Researcher: The target is a phage protein from Aeromonas.

Target sequence: MTVPELAQRVADGYRSTCGDTFQDRGVAMPLNHAEFPASIAAFVRELHKVSADDVGGEQMAALMLQGMLTGDGSRLLPSGLGLVDALLYSIVDEIHRVMKDIADTGSPAALAMLLRIGEFKS

Starting binder: SATELAPRLKRFIEDALKEVKNEEIKKEFEEILKELMENREDEEKVRELLQKATKVYFKFIMSQ

Predicted complex (target, then binder):
Amino acid sequence: MTVPELAQRVADGYRSTCGDTFQDRGVAMPLNHAEFPASIAAFVRELHKVSADDVGGEQMAALMLQGMLTGDGSRLLPSGLGLVDALLYSIVDEIHRVMKDIADTGSPAALAMLLRIGEFKS
Amino acid sequence: SATELAPRLKRFIEDALKEVKNEEIKKEFEEILKELMENREDEEKVRELLQKATKVYFKFIMSQ
């Protein structure tokens, strides 16, 4: 299976357990779009670049994604679910921090974006 | 923030430890967990530990 196909299976496994929306601190991320599996794929591909092992990209990314799934590929292992959950939190935390920095500089566009994040929370 | 990421990272490591059989890899996860608990309020350190734990997890997956 390709990295995009495996990332889609990982995304589907997370959604079947945790639902179609990730919410944290006023950010709500819909998980039923292509951006979610794409973010999983990008994360796993980037791990290869920062590894001390000089092991080539796409095959190793596929092996990592396969290892997060049960042998039949139908659901995430507990550790795979935990990794996706931590990744989503880290993405939301970074989004929230960047938007706060932009808003603190007084940018009208950034302030409007930060208020939209608050609306999603409520 | 470290106060929200640290518990999620702790859960990830604890779940991975239940799955790992290789003692060397288990030790690597245990060292990261210890360092996390000592530094759970340090945002930069918690992010560093997430990267380290992800690399150890990759090593775990490749060892199976």

Modeller: All structures and binding effects here are computed predictions, and none has been measured.

Researcher: The first trial is Thr54Met/Tyr57Asn, in the binder's third helix. How does it fare?

Modeller: Predicted binding is greatly reduced, with no reliable bound arrangement. In the starting design, Thr54 rests against the target's Phe43 and Leu47, while Tyr57 lies against target Met64, Met68, Ser79 and Leu83 and hydrogen-bonds to Ser79. Asparagine probably covers that largely nonpolar patch poorly, though the longer methionine could also contribute.

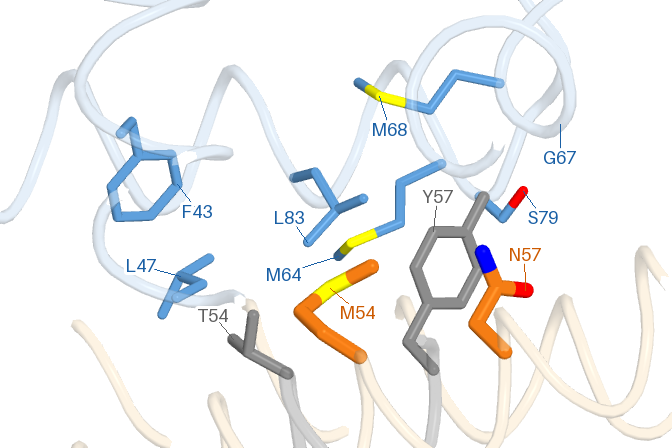
Thr54Met/Tyr57Asn near target Phe43, Leu47, Met64 and Ser79, with old side chains gray, new ones orange and target residues blue. Throughout, dashed lines are the polar contacts of just the one model drawn; the text follows the consensus of the predictions, so the two can differ.

Researcher: What about Phe12Leu/Glu43Asp, in the first and third helices?

Modeller: The pair is computed to be strongly unfavorable, and the binder's placement becomes uncertain. Its Phe12 covers target Ser79, Gly82 and Leu83, whereas its Glu43 only grazes Asp93 and Arg97. Glycine leaves room for a flat ring, so I suspect the loss of phenylalanine matters more.

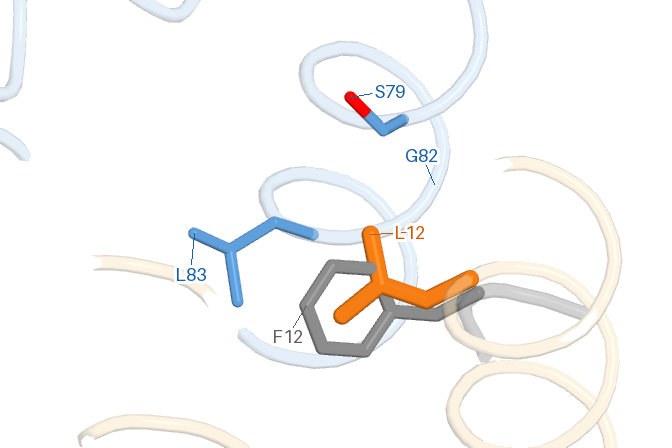
Phe12Leu, overlaid on the earlier pose, beside target Ser79, Gly82 and Leu83.

Researcher: And Glu19Arg/Ile61Val?

Modeller: It is predicted to bind far worse, without a dependable pose. Glu19, in the binder's first helix, hydrogen-bonds to the side chain and backbone of target Ser79. Ile61, in the third, sits against target Gly67. One substitution reverses a charge and the other trims a nonpolar contact, and either could be responsible.

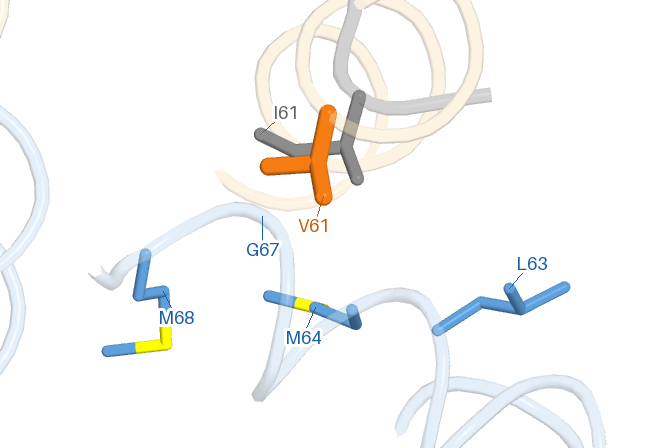
Ile61Val, overlaid on the earlier pose, beside target Leu63, Met64, Gly67 and Met68.

Researcher: What does Phe12Tyr do alone?

Modeller: The predicted effect is negative, and the binder shifts. The new ring still meets target Gly82 but trades Ser79 and Leu83 for Asp85. Binder Glu4 also leaves target Tyr89, and binder Glu19 loses its hydrogen bonds to Ser79. The added hydroxyl seems hard to accommodate where phenylalanine sits.

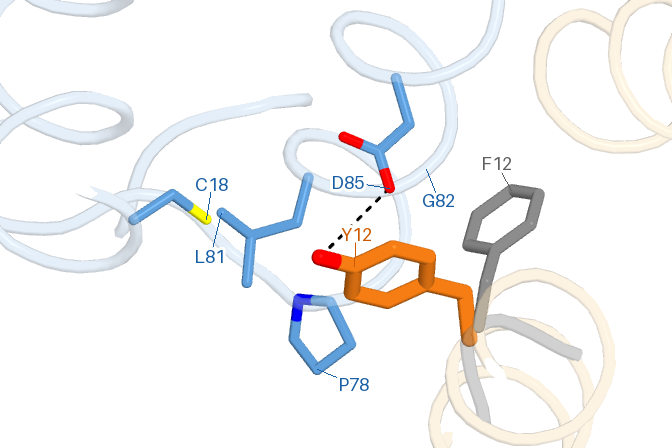
Phe12Tyr, with the old binder overlaid on the new pose, near target Pro78, Gly82 and Asp85.

Researcher: How does Leu50Ser/Ile61Leu compare with the incumbent?

Modeller: It is expected to reduce affinity sharply, and no clear complex emerges. Binder Leu50 only brushes target Ala86 and Ser90, but serine there could weaken the binder's own helix. Leucine at 61 branches differently from isoleucine and may fit less well over target Gly67. The two effects cannot be separated.

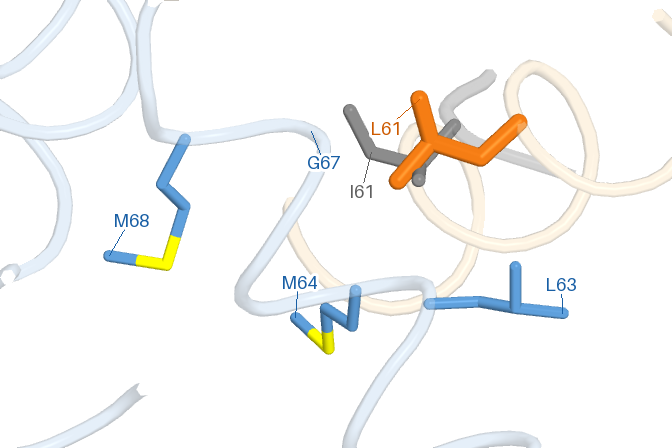
Ile61Leu beside target Leu63, Met64, Gly67 and Met68.

Researcher: What happens with Arg8Ser/Tyr57Trp?

Modeller: Predicted binding is much reduced, leaving the pose unresolved. Arg8, in the binder's first helix, forms a salt bridge with target Asp85 and leans on Tyr89. Serine has neither the charge nor the reach for that. Tryptophan keeps an aromatic side chain at 57, but is bulkier and lacks tyrosine's hydroxyl.

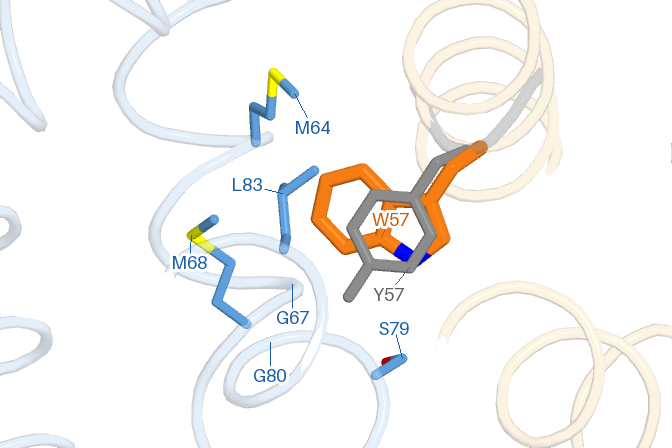
Tyr57Trp among target Met64, Met68, Ser79 and Leu83.

Researcher: And Glu19Tyr/Tyr57Leu?

Modeller: This is computed to be very unfavorable, with no trustworthy placement. Both original side chains hydrogen-bond to target Ser79, so the pair disturbs that residue's partners on separate binder helices. Leucine might suit the nearby target methionines, but it is shorter than tyrosine and offers no polar tip.

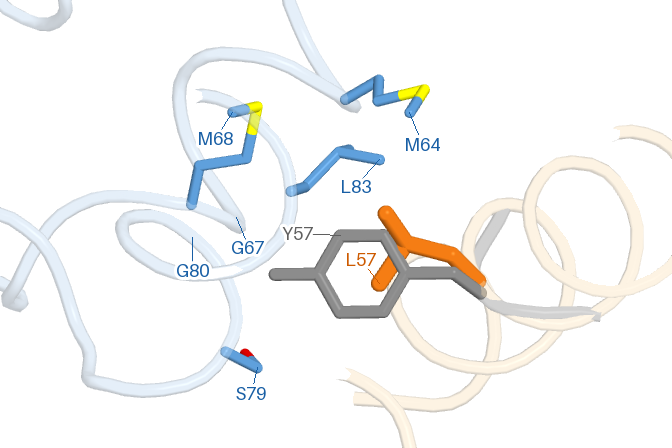
Tyr57Leu, overlaid on the earlier pose, among target Met64, Met68, Ser79 and Leu83.

Researcher: Suppose the trial is Glu19Tyr/Arg47Gly.

Modeller: The predicted effect is strongly negative, and the binder finds no definite position. Its Arg47, in the third helix, forms a salt bridge with target Asp93, although it lies near the like-charged Arg97. Glycine removes that bridge and tends to loosen helices. A bulky ring at 19, beside target Ser79, may add to the cost.

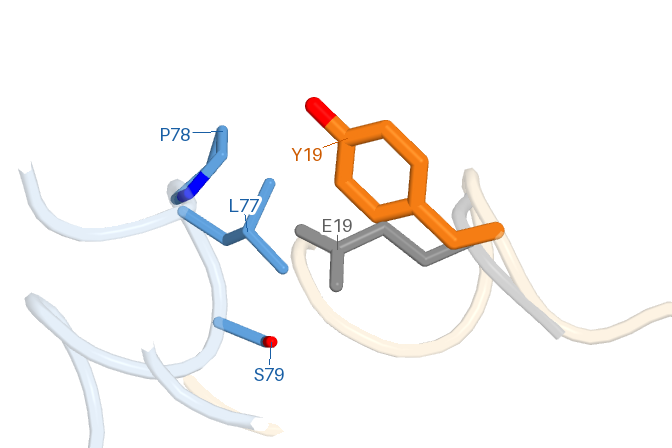
Glu19Tyr, overlaid on the earlier pose, beside target Leu77, Pro78 and Ser79.

Researcher: What about Tyr57Gln by itself?

Modeller: It is predicted to bind worse, again with an uncertain pose. Glutamine can form hydrogen bonds, but it lacks the broad ring that tyrosine lays against target Met64, Met68 and Leu83. A polar tip alone appears insufficient.

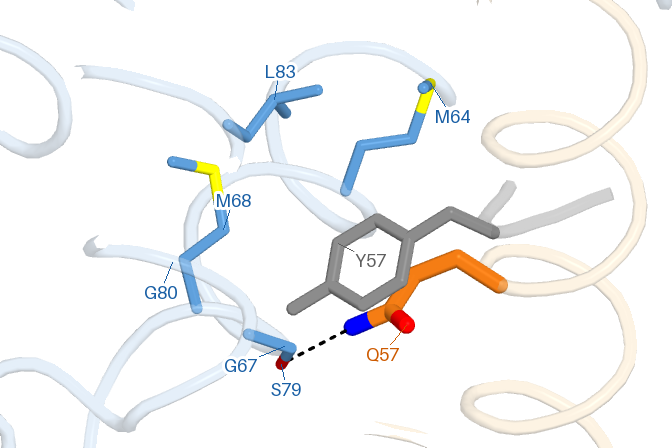
Tyr57Gln among target Met64, Met68, Ser79 and Leu83.

Researcher: How does Phe12Leu/Lys55Val do?

Modeller: It is expected to reduce affinity greatly, and no convincing complex forms. Lys55, in the binder's third helix, touches target Val50, and valine is both shorter and less suited to a helix. Still, both pairs containing Phe12Leu lose heavily, which suggests that the ring over target Gly82 matters.

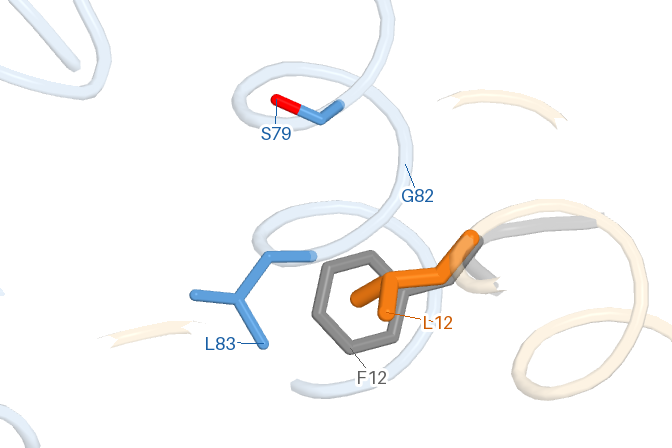
Phe12Leu, overlaid on the earlier pose, beside target Ser79, Gly82 and Leu83.

Researcher: And Arg8Met/Arg47Lys?

Modeller: Predicted binding is severely reduced, and the arrangement is unreliable. Methionine at 8 might still lean on target Tyr89, but cannot form the salt bridge to Asp85. Lysine at 47 retains the positive charge near target Asp93, so position 8 is the likelier cause, though this trial does not isolate it.

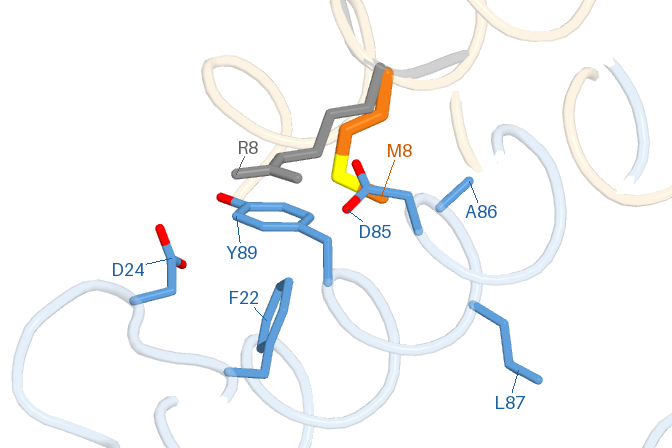
Arg8Met, overlaid on the earlier pose, near target Asp85, Ala86 and Tyr89.

Researcher: What is the outcome for Tyr57Met?

Modeller: It is computed to be highly unfavorable, with no settled pose. Methionine is nonpolar, like much of the target patch, but lacks both a rigid ring and a hydroxyl for target Ser79. Taken with glutamine, this suggests that the site needs tyrosine's shape and hydrogen bonding together.

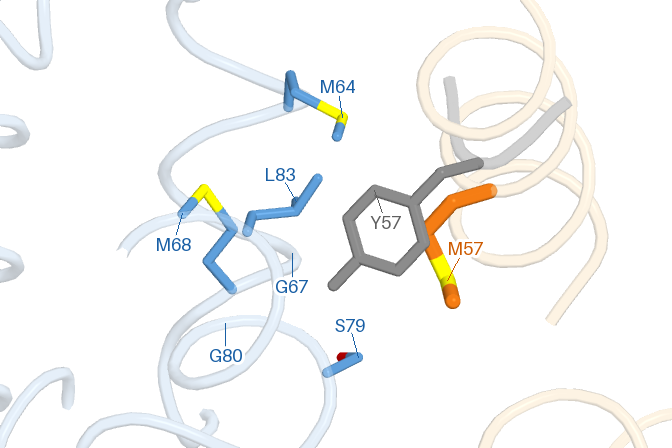
Tyr57Met among target Met64, Met68, Ser79 and Leu83.

Researcher: What about Ile61Tyr/Met62Phe, near the end of the third helix?

Modeller: The pair is predicted to bind much worse and cannot be placed with confidence. Binder Ile61 lies close against target Gly67, and binder Met62 against Met60 and Leu63. Two rigid rings may be too bulky for that face of the target helix.

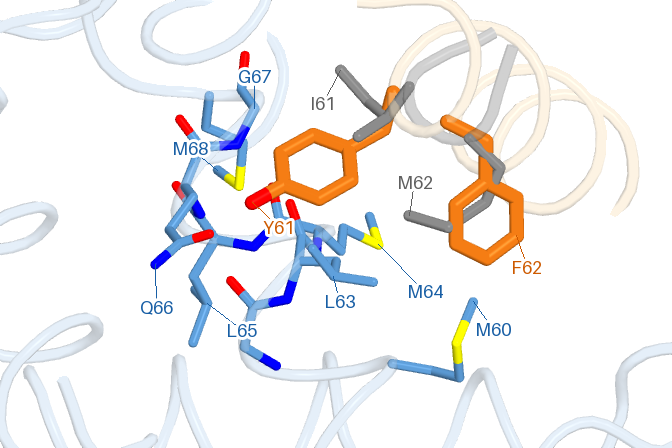
Ile61Tyr/Met62Phe, overlaid on the earlier pose, near target Met60, Leu63, Met64 and Gly67.

Researcher: And Glu19Ala/Phe58Tyr?

Modeller: Predicted binding is improved, and this becomes the incumbent. Binder Ala19 has no lasting target contact, so the glutamate's hydrogen bonds to Ser79 are dispensable here. Tyr58, in the third helix, keeps phenylalanine's contacts with target Met60 and Met64. Meanwhile binder Tyr57 gains a hydrogen bond to the backbone of target Gly80. That may explain the gain, but neither substitution can be credited alone.

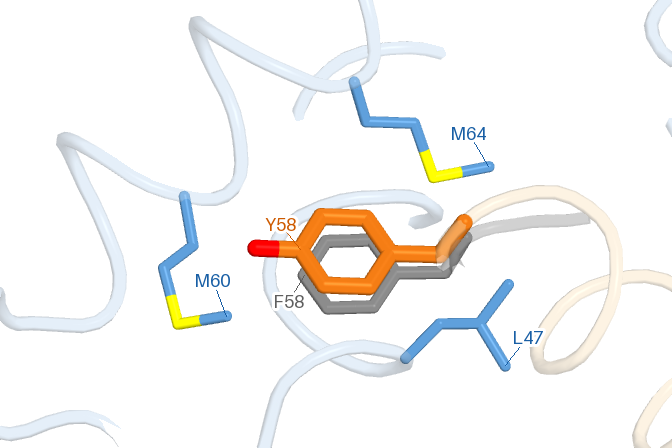
Phe58Tyr beside target Leu47, Met60 and Met64.

Researcher: With those carried forward, what does Asp15Ala do in the first helix?

Modeller: The predicted effect is strongly negative, and the pose becomes doubtful. In the incumbent, binder Asp15 only skims target Pro78 and Ser79, so the contacts do not explain a loss this large.

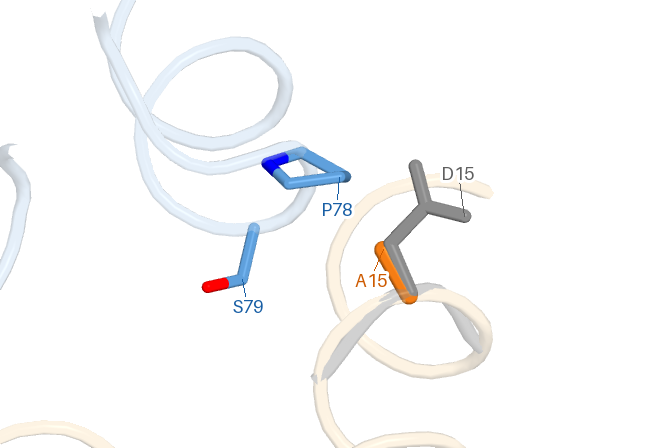
Asp15Ala, overlaid on the earlier pose, beside target Pro78 and Ser79.

Researcher: How about Ser1Asn/Arg8Ala?

Modeller: It is expected to reduce affinity substantially, with no credible bound position. Ser1, in the binder's opening loop, hydrogen-bonds to target Asp93 through its backbone, which asparagine could in principle preserve. Alanine at 8 gives up the bridge to target Asp85 and the reach across Ala86 and Tyr89. Every pair that removes Arg8 loses, making it the likelier cause.

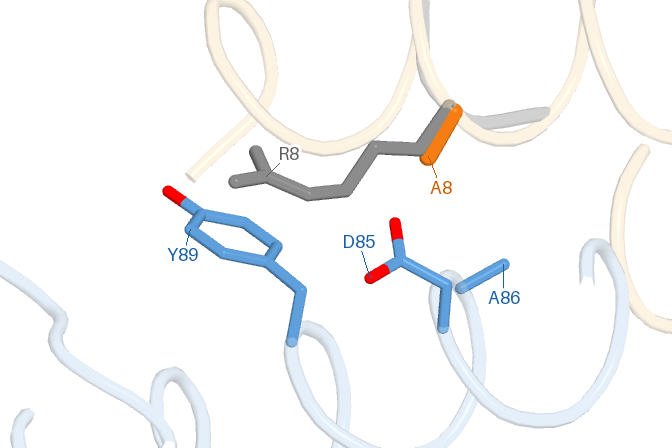
Arg8Ala, overlaid on the earlier pose, beside target Asp85, Ala86 and Tyr89.

Researcher: And Arg47Gln/Tyr57Arg?

Modeller: This is predicted to bind far worse, and its placement is unclear. Binder Arg47 now hydrogen-bonds to target Ser90 as well as pairing with Asp93, and neutral glutamine cannot keep a salt bridge. Arginine at 57 replaces the ring with a charged chain at a mostly nonpolar patch, which probably suits it poorly.

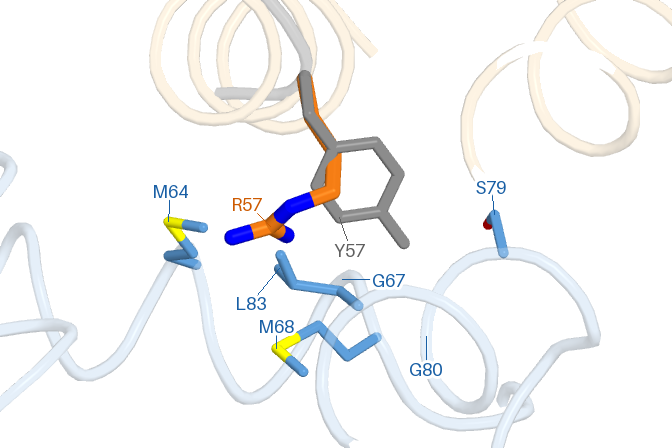
Tyr57Arg, overlaid on the earlier pose, among target Met64, Met68, Ser79 and Gly80.

Researcher: What does Phe60Met do in the third helix?

Modeller: It is computed to be favorable and joins the incumbent. Neither side chain at binder position 60 stays in touch with the target, so contacts offer no explanation. An effect on the binder's own packing is possible.

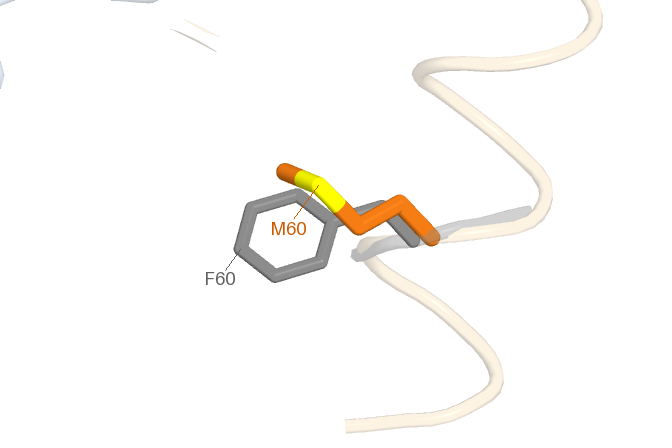
Phe60Met, with no target residue near enough to be drawn.

Researcher: And Arg47Lys/Lys55Gln?

Modeller: The pair is expected to enhance affinity and is kept. In the preceding incumbent, binder Arg47 sits near target Arg97 without a salt bridge. Lysine remains near that like charge but pairs with target Glu94. Binder Gln55 rests on target Val50, whereas Lys55 only grazed Leu47.

Elsewhere, binder Arg8 settles against target Asp85, binder Leu5 leaves Tyr89, and binder Glu4 moves away from Arg25 and the like-charged Asp24. The new salt bridge plausibly helps, but the credit cannot be divided.

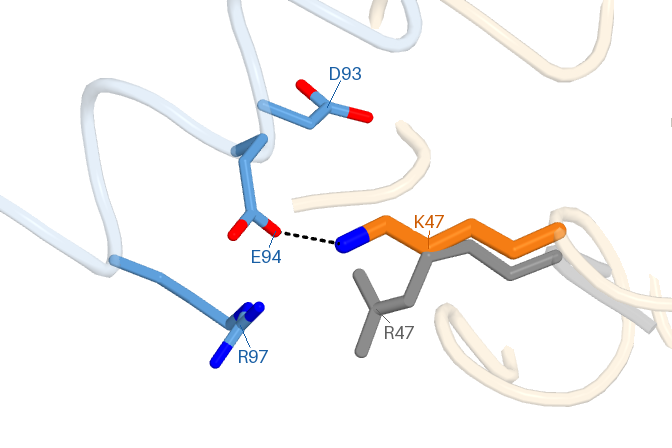
Arg47Lys beside target Asp93, Glu94 and Arg97.

Researcher: Which design is best overall?

Modeller: The one carrying Glu19Ala/Arg47Lys/Lys55Gln/Phe58Tyr/Phe60Met. It is predicted to bind far better than the start, with a confidently modelled interface.

Final binder: SATELAPRLKRFIEDALKAVKNEEIKKEFEEILKELMENREDEEKVKELLQKATQVYYKMIMSQ

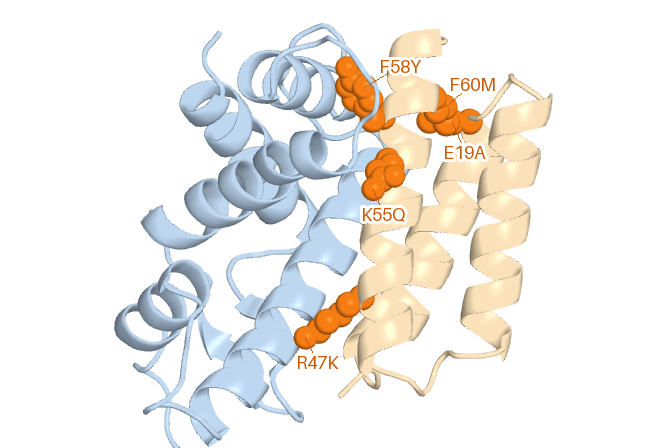
The whole final complex, with the target pale blue, the binder pale orange and side chains that differ from the start as orange spheres.

Researcher: What does this target want from a binder?

Modeller: The predictions favor tyrosine at binder position 57, with its ring against target Met64, Met68 and Leu83 and hydrogen bonds to Ser79 and Gly80. On the first helix, they favor phenylalanine at 12 over target Gly82 and Leu83, aspartate at 15 beside Pro78 and Ser79, and arginine at 8 paired with Asp85.

Along the third helix, the favored design has lysine at 47 reaching target Glu94. Its Leu50, Thr54 and Gln55 cover the target stretch bearing Phe43, Leu47 and Val50, while its Tyr58, Ile61 and Met62 cover Met60, Leu63, Met64 and Gly67. Alanine at 19 and methionine at 60 belong to it without steady target contact.

The predictions argue against replacing binder Tyr57, adding a hydroxyl to Phe12 or trimming Asp15 to alanine. On evidence from paired substitutions only, they also discourage removing the positive charge at 8 or 47, reshaping Ile61, and placing a large side chain at 19.